Student: What is the target, and where does the binder sit on it?

Tutor: It is a phage tail protein, or possibly one domain of it. The site is mostly helical, with nonpolar side chains bordered by polar and charged ones.

Student: Here is the target sequence: MHLSIDSLKEAGAFTGAPIEKEITWKQGDKELTATVYVRPLSYSTAVSDLLAMNGKVDGVAGRIAASIVDEEGKPVFTPADITGEADPGRGALDGNLTIALLTVIAEVNNLGKTTSSAN

And here is the starting design, an 80-residue minibinder: SNSYLEFFEFFFPSPSEALRFVRRQLDDQEARLSPDDVDDRATLAELRAQLEKVDINDEDELEEFFKRFMRFMKRLMRKQ

Co-folded model of the target and the binder:
């Protein structure tokens, strides 16, 4: 094919709109639920990878920040929000929530779930 | 099949970085677990011991370790 926006669109080269998901995690004794919007693997994720390789951004924090958006498509987190660097008094994002976010990001990108569900 | 290794390779540029993340999560969970959660504390101790011995150049060993870690975390958070 000749490289163009139209040919790439027809080939499915673009990730599409964010996907709405519900996540649940425990924080203390409470079970919390939130709605999140997840962008599949994209340019933003690739840029985050390059920044992590150059020591500019923590890799996990960068991937979460690139993938998790609000209803309008705007990032919910900066990498510094996730690592705790944005506010040392507040600290890093809760570990259970971090795992829940990684799990739903992987789900949207069809990673991990396929093998654990097979058989 | 290396689906759990693929999960971690999606998020981390190297096995070493993935293992550092796992160590942080195990530390956080150890701080949260009740002394009365004997089985979960035993599983955590086994995971910590395996973390210290896993060969980062052995993909089968990494896959099995990451699988056990994710199953443990999912059990603590939710069941699917």
């Amino acid at each position: 094919m000749h490289l163009s926006i139209d040919s790439l669109k027809e080939a499915g080269a673009f990730t599409g709109a964010p996907i709405e998901k519900e996540i649940t995690w425990k924080q203390g004794d409470k079970e919390l639920t939130a709605t999140v919007y997840v962008r599949p693997l994209s340019y933003s994720t690739a840029v985050s990878d390059l920044l992590a390789m150059n020591g500019k951004v923590d890799g996990v924090a960068g991937r979460i920040a690139a993938s998790i958006v609000d209803e309008e498509g705007k990032p919910v987190f900066t990498p510094a929000d996730i690592t705790g660097e944005a506010d040392p008094g507040r600290g890093a994002l809760d570990g259970n929530l971090t795992i829940a976010l990684l799990t739903v990001i992987a789900e949207v990108n069809n990673l991990g779930k396929t093998t654990s569900s097979a058989n | 099949s290396n689906s759990y290794l693929e999960f971690f390779e999606f998020f981390f540029p190297s096995p070493s970085e993935a293992l550092r993340f796992v160590r942080r999560q195990l530390d956080d969970q150890e701080a949260r677990l009740s002394p009365d959660d004997v089985d979960d504390r035993a599983t955590l101790a086994e995971l910590r011991a395996q973390l210290e011995k896993v060969d980062i150049n052995d993909e089968d060993e990494l896959e099995e370790f990451f699988k056990r870690f994710m199953r443990f975390m999912k059990r603590l958070m939710r069941k699917q």

How do they meet?

Tutor: Every structure and outcome here is a computed prediction, with no assay behind it. The binder's first helix and the following loop lie against target residues including V60, R63, L102 and L111. Its second helix reaches target D94, N96 and I99, and its fourth meets target I99 and A100.

Student: Each round mutates the current lead, initially the starting design. Do Y4E and F10Y together make a better binder?

Tutor: No, they are predicted to make a poorer one. Both are in the first helix, where Y4 has no stable contact, while F10 rests against target L41, N109 and L111 and makes a backbone hydrogen bond to target R63. The variant cannot be placed reliably. The added hydroxyl may suit that patch badly, but the two mutations' effects cannot be separated.

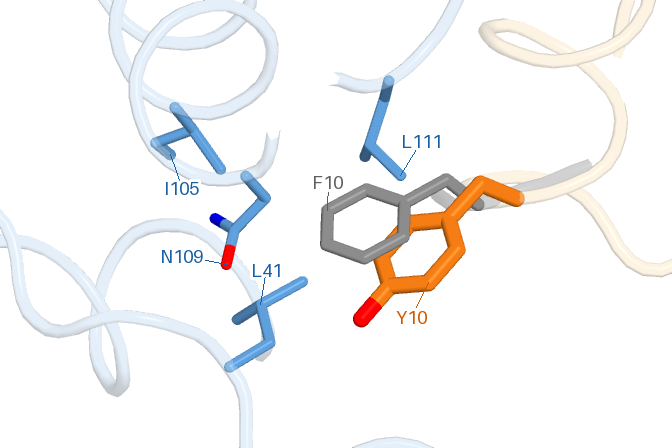
Binder F10Y near target L41, I105, N109 and L111, with the old side chain gray, the new one orange and target residues blue. Throughout, dashed lines are the polar contacts of just the one model drawn; the discussion ignores those that don't recur across predictions.

Student: What is the binding outcome of N2H with K74L?

Tutor: A predicted improvement, so both enter the current lead. Loop position 2 makes no lasting contact either way. In the fourth helix, K74 has none either, but L74 brushes target T103, T114 and A118. A nonpolar side chain may fit better there, though this round alone cannot assign the credit.

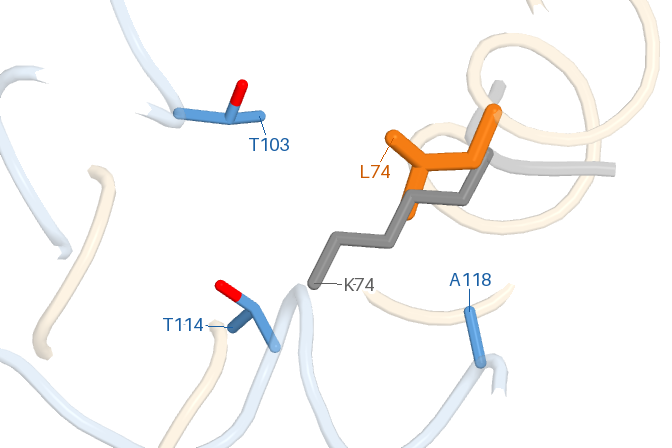
Binder K74L with target T103, T114 and A118.

Student: Could F21D weaken the interaction with the target?

Tutor: Yes, it is expected to weaken it greatly. From the second helix, F21 nestles among target V60, T98, I99 and L102. With aspartate, no dependable bound arrangement emerges. Presumably a short, charged side chain cannot fill that greasy hollow and is costly to take out of water.

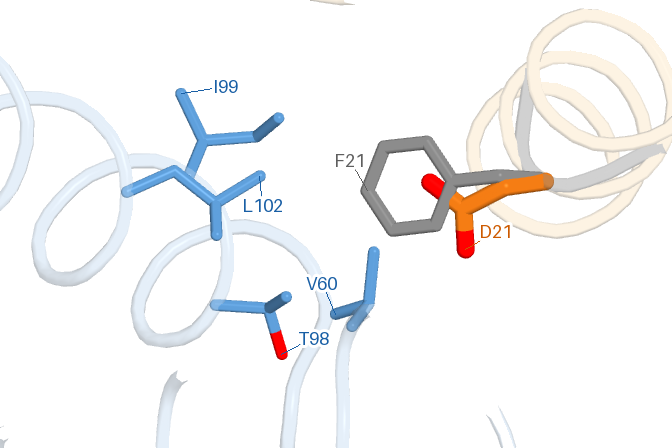
Binder F21D, laid onto the earlier design's pose, with target V60, T98, I99 and L102.

Student: Does F10D weaken or strengthen the association?

Tutor: It weakens it sharply in the prediction. The ring lying against target L41, N109 and L111 is gone, and the binder's placement becomes uncertain. Aspartate could still offer a backbone hydrogen bond, so the likelier problem is trading nonpolar bulk for a charge.

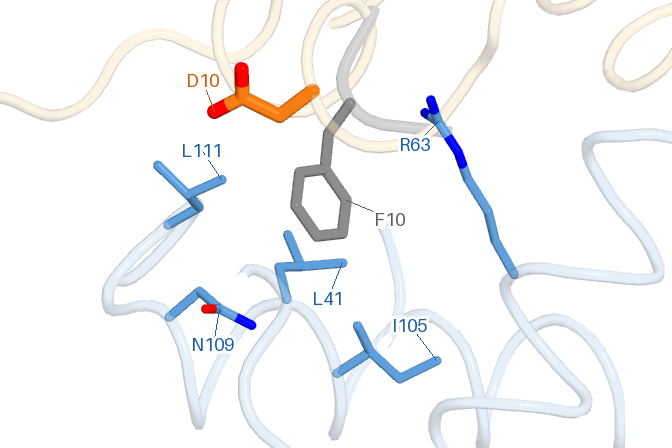
Binder F10D with target L41, R63, I105, N109 and L111.

Student: Is the F12L version a better binder than the current lead?

Tutor: No, it is modelled as far poorer. F12, in the loop after the first helix, leans on target V60, and the leucine variant finds no convincing position on the target. Leucine is also nonpolar, which suggests that the ring's size or flat shape matters.

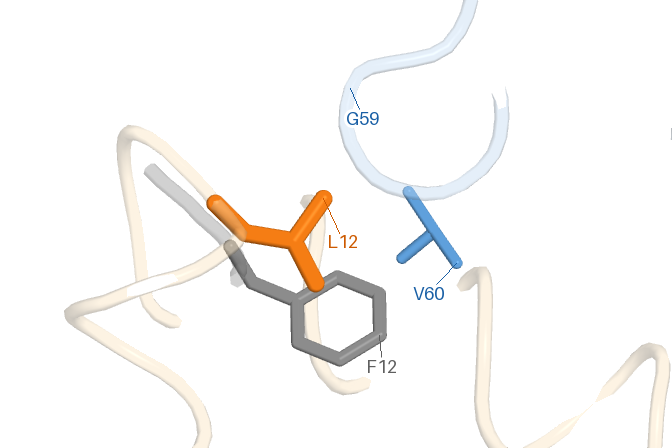
Binder F12L with target G59 and V60.

Student: What happens to binding with R24K and R32A?

Tutor: A reduction is predicted. In the current lead these second-helix arginines form salt bridges, R24 with target D58 and R32 with target D94. Neither replacement holds a contact, and binder M77 also slips off target I99. Lysine keeps the charge but may lack arginine's reach. Either mutation could account for the decline.

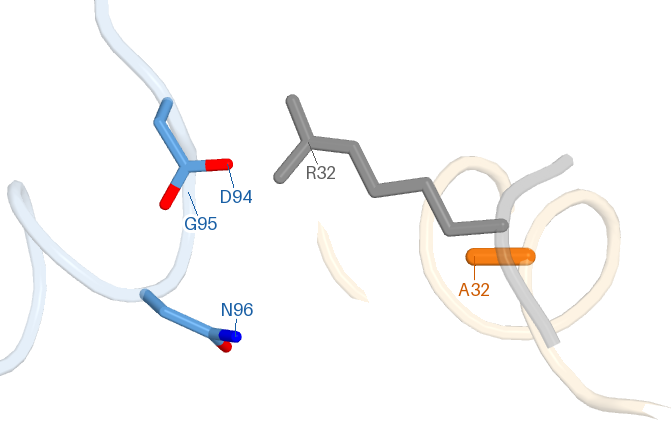
Binder R32A with target D94, G95 and N96.

Student: Could M77Y weaken the interaction?

Tutor: Yes, the computed weakening is large. M77, in the fourth helix, fits against target W25, I99 and A100, whereas the tyrosine variant has no trustworthy placement. Flexible methionine can probably bend into a space that a broad, rigid ring cannot.

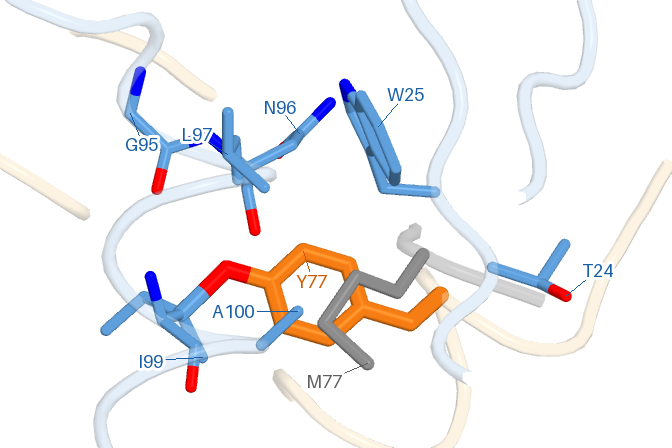
Binder M77Y with target residues including W25, N96, I99 and A100.

Student: Does F21I strengthen the association or weaken it?

Tutor: It is predicted to weaken it severely. The phenylalanine's fit among target V60, T98, I99 and L102 gives way to an ill-defined complex. Since both aspartate and isoleucine fare badly, being nonpolar seems insufficient, and the hollow may need the span of a ring.

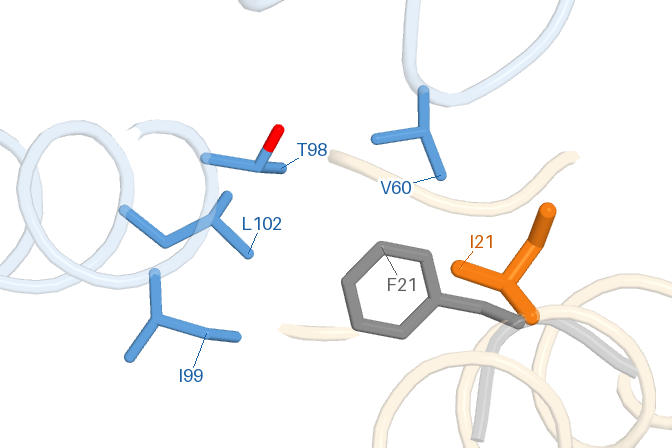
Binder F21I with target V60, T98, I99 and L102.

Student: Does K79G give a better binder than the current lead?

Tutor: Yes, a far better one by prediction, and it becomes the current lead. This loop position near the binder's end only grazes target K26, before and after. The gains lie elsewhere: binder F10 packs against target R63, M77 against target N96, and R78 hydrogen-bonds to the backbone of target T115. Glycine may let the tail settle, or removing a positive charge near target K26 may help.

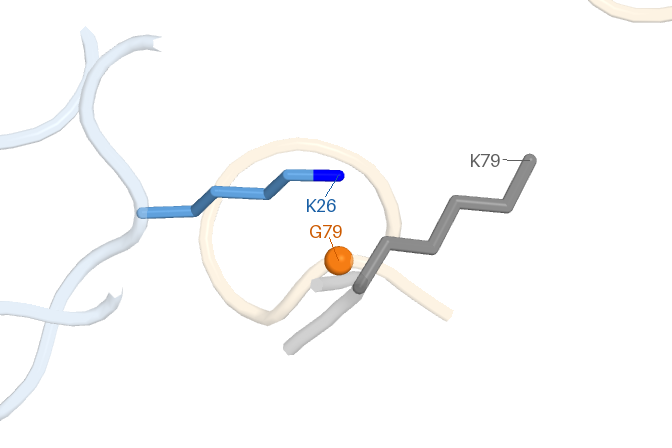
Binder K79G with target K26.

Student: What does F7D do to binding?

Tutor: It reduces the modelled binding. F7, in the first helix, covers target L102, A106 and T114, while aspartate keeps no regular contact. The binder shifts, bringing its P13 against target G59 and its E17 into a hydrogen bond with that residue's backbone. Meanwhile, binder Y4, F10 and L74 lose their packing against target T114, R63 and T115, respectively. The ring appears to help hold the binder in register.

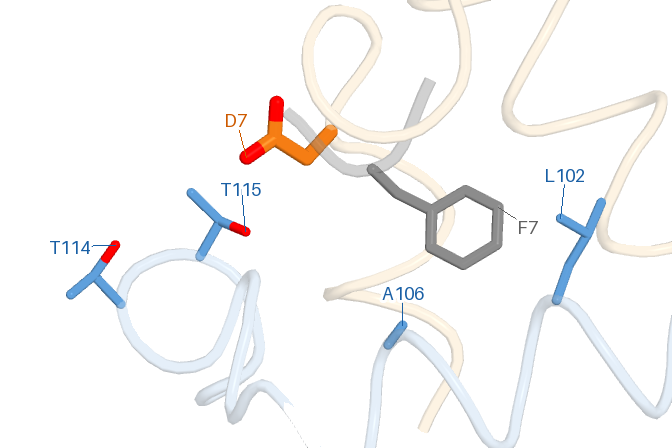
Binder F7D with target L102, A106, T114 and T115.

Student: Might F11L weaken the interaction?

Tutor: Yes, and by a wide predicted margin. F11, also in the first helix, presses against target R63, L102 and I105. With leucine, the binding geometry is unresolved. As at position 12, a smaller nonpolar side chain seems unable to stand in for the ring.

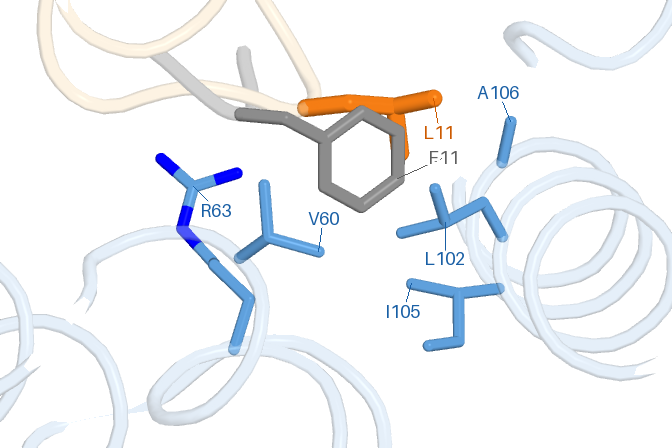
Binder F11L with target V60, R63, L102, I105 and A106.

Student: Do L74R and M77R together weaken or strengthen the association?

Tutor: They are computed to weaken it greatly. L74 sits against target T115, whereas arginine only skims T115 and S116. M77 contacts target W25, N96, I99 and A100 and shares a backbone-to-backbone hydrogen bond with target K26, but R77 retains only W25. Packing rearranges elsewhere, with gains and losses, and binder R78 loses its hydrogen bond. Charge probably suits these positions poorly, though neither mutation is isolated here.

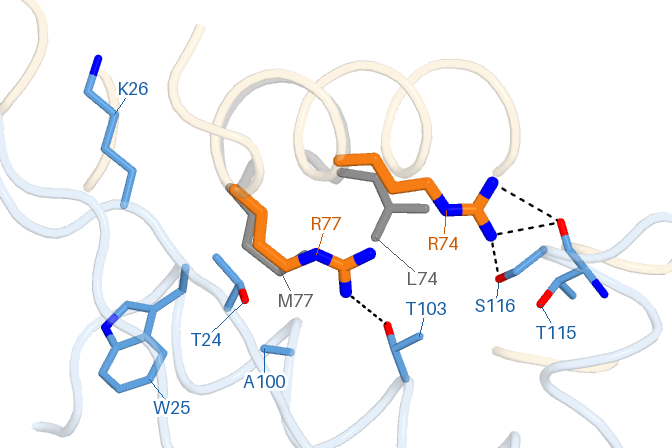
Binder L74R and M77R with target residues including W25, K26, A100 and T115.

Student: Is the L74N version a better binder?

Tutor: No, it is expected to be much poorer. Asparagine gives up leucine's contact with target T115, and binder R78 loses its bond to that residue's backbone, although binder F7 picks up target T103. Asparagine is near leucine in size but polar, so nonpolar contact may be what secures this end of the helix.

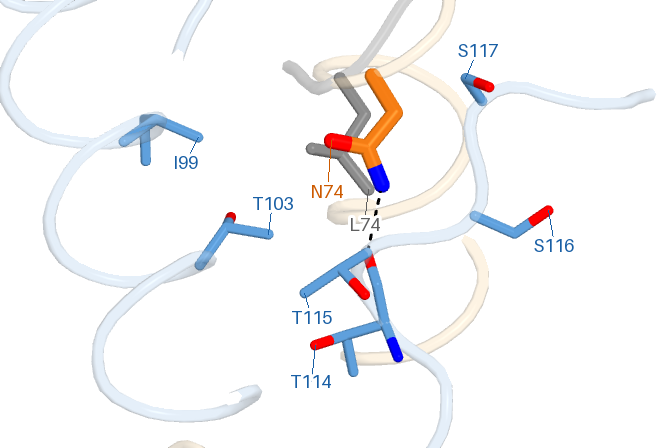
Binder L74N with target residues including T103, T114 and T115.

Student: What is the outcome for L74K?

Tutor: A large reduction in predicted binding. The restored lysine only brushes target T103 instead of resting on T115. Binder M77 loses target N96 and R78 loses its hydrogen bond, despite new contacts from binder S3 to target G112 and F69 to target I99. This reversal isolates position 74, supporting leucine as a contributor to the earlier paired gain.

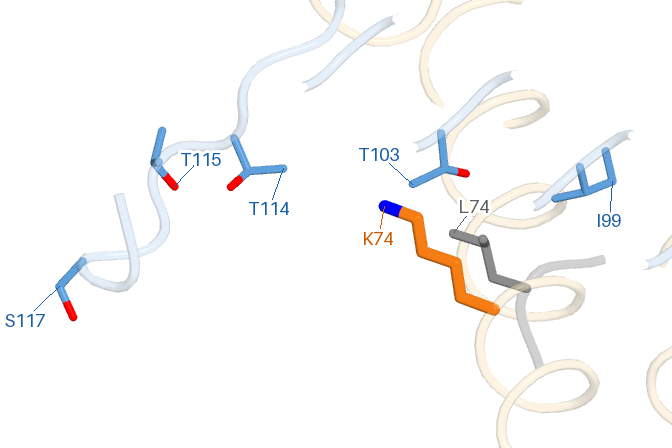
Binder L74K with target residues including I99, T103 and T115.

Student: Could M70Q with R71L weaken the interaction?

Tutor: Yes, the prediction is much weaker binding. These fourth-helix residues make only glancing contacts, M70 with target I99 and T103 and R71 with target S117, yet the variant cannot be positioned with confidence. Such light contacts do not explain the loss, and neither mutation can be singled out.

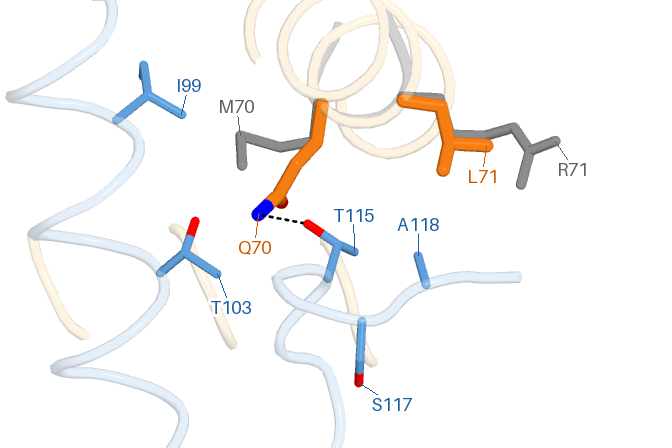
Binder M70Q and R71L with target residues including I99, T103 and S117.

Student: Does Y4A weaken or strengthen the association?

Tutor: It does neither appreciably in the prediction, so the current lead keeps Y4. The tyrosine now lies against target T114, which alanine scarcely reaches. That packing apparently adds little, so a visible contact need not be an important one.

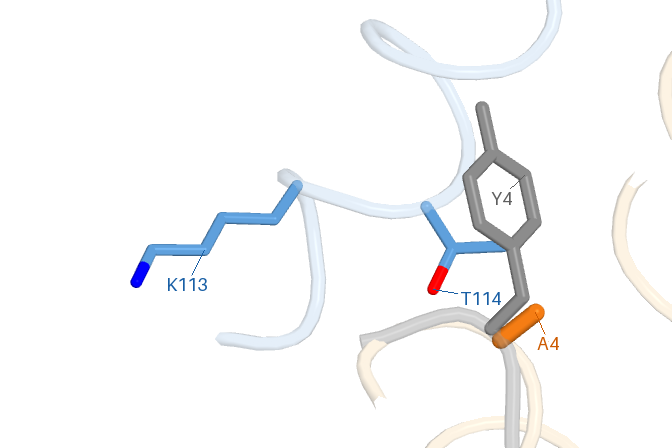
Binder Y4A with target K113 and T114.

Student: Is the D28E version better than the current lead?

Tutor: Yes, it is predicted to bind better, and the mutation is carried forward. D28, in the second helix, has no persistent contact, while E28 hydrogen-bonds to the backbone of target G95. Binder Y4 also gains a hydrogen bond to the backbone of target T114. Glutamate's extra reach seems to outweigh its closeness to the like charge of target D94.

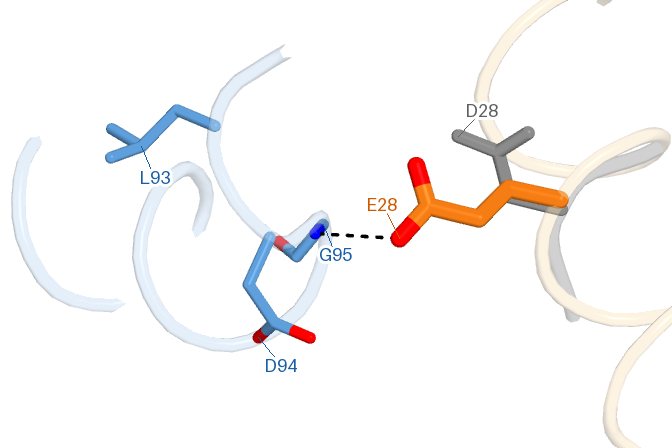
Binder D28E with target L93, D94 and G95.

Student: How does binding turn out with Q25Y?

Tutor: A steep reduction is predicted. Q25, in the second helix, just grazes target G95. Tyrosine gains packing against target I99, but binder F21 loses target T98 and L102, and Y4 loses its hydrogen bond. The new ring may crowd F21 out of a more valuable fit.

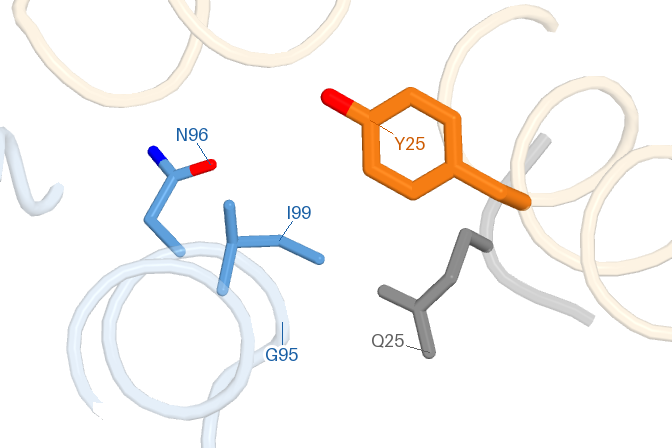
Binder Q25Y with target G95, N96 and I99.

Student: Which design comes out best overall?

Tutor: The one carrying N2H, D28E, K74L and K79G. It is predicted to bind far better than the start, with a confidently modelled interface.

Its sequence is: SHSYLEFFEFFFPSPSEALRFVRRQLDEQEARLSPDDVDDRATLAELRAQLEKVDINDEDELEEFFKRFMRFMLRLMRGQ

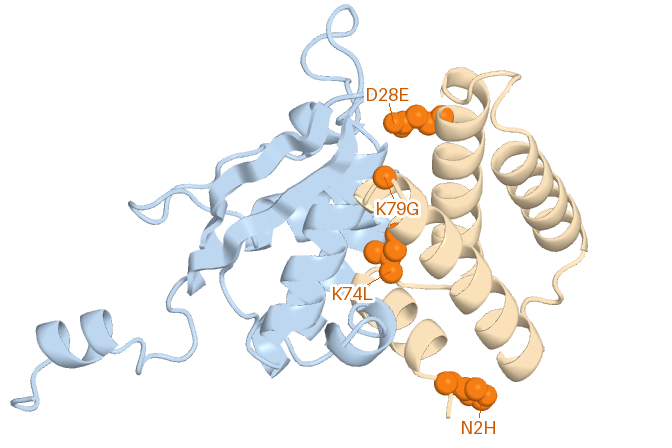
The whole final complex, with the target pale blue, the binder pale orange and side chains that differ from the start as orange spheres.

Student: So what does this target want from a binder?

Tutor: The predictions favor a core of phenylalanines: binder F7, F10, F11, F12 and F21, over the target surface around V60, I99, L102, I105 and L111. In the fourth helix they favor leucine at 74 against target T115, and flexible methionine at 77 between target W25, I99 and A100. Glycine is preferred to lysine at 79, with binder R78 bonding to the target backbone.

At the polar edge they favor long side chains: binder R24 and R32, assessed only as a pair, facing target D58 and D94, and E28 reaching target G95. They argue against aspartate at binder 7, 10 or 21, smaller nonpolar residues at 11, 12 or 21, polar or charged ones at 74, tyrosine at 25 or 77, and M70Q combined with R71L.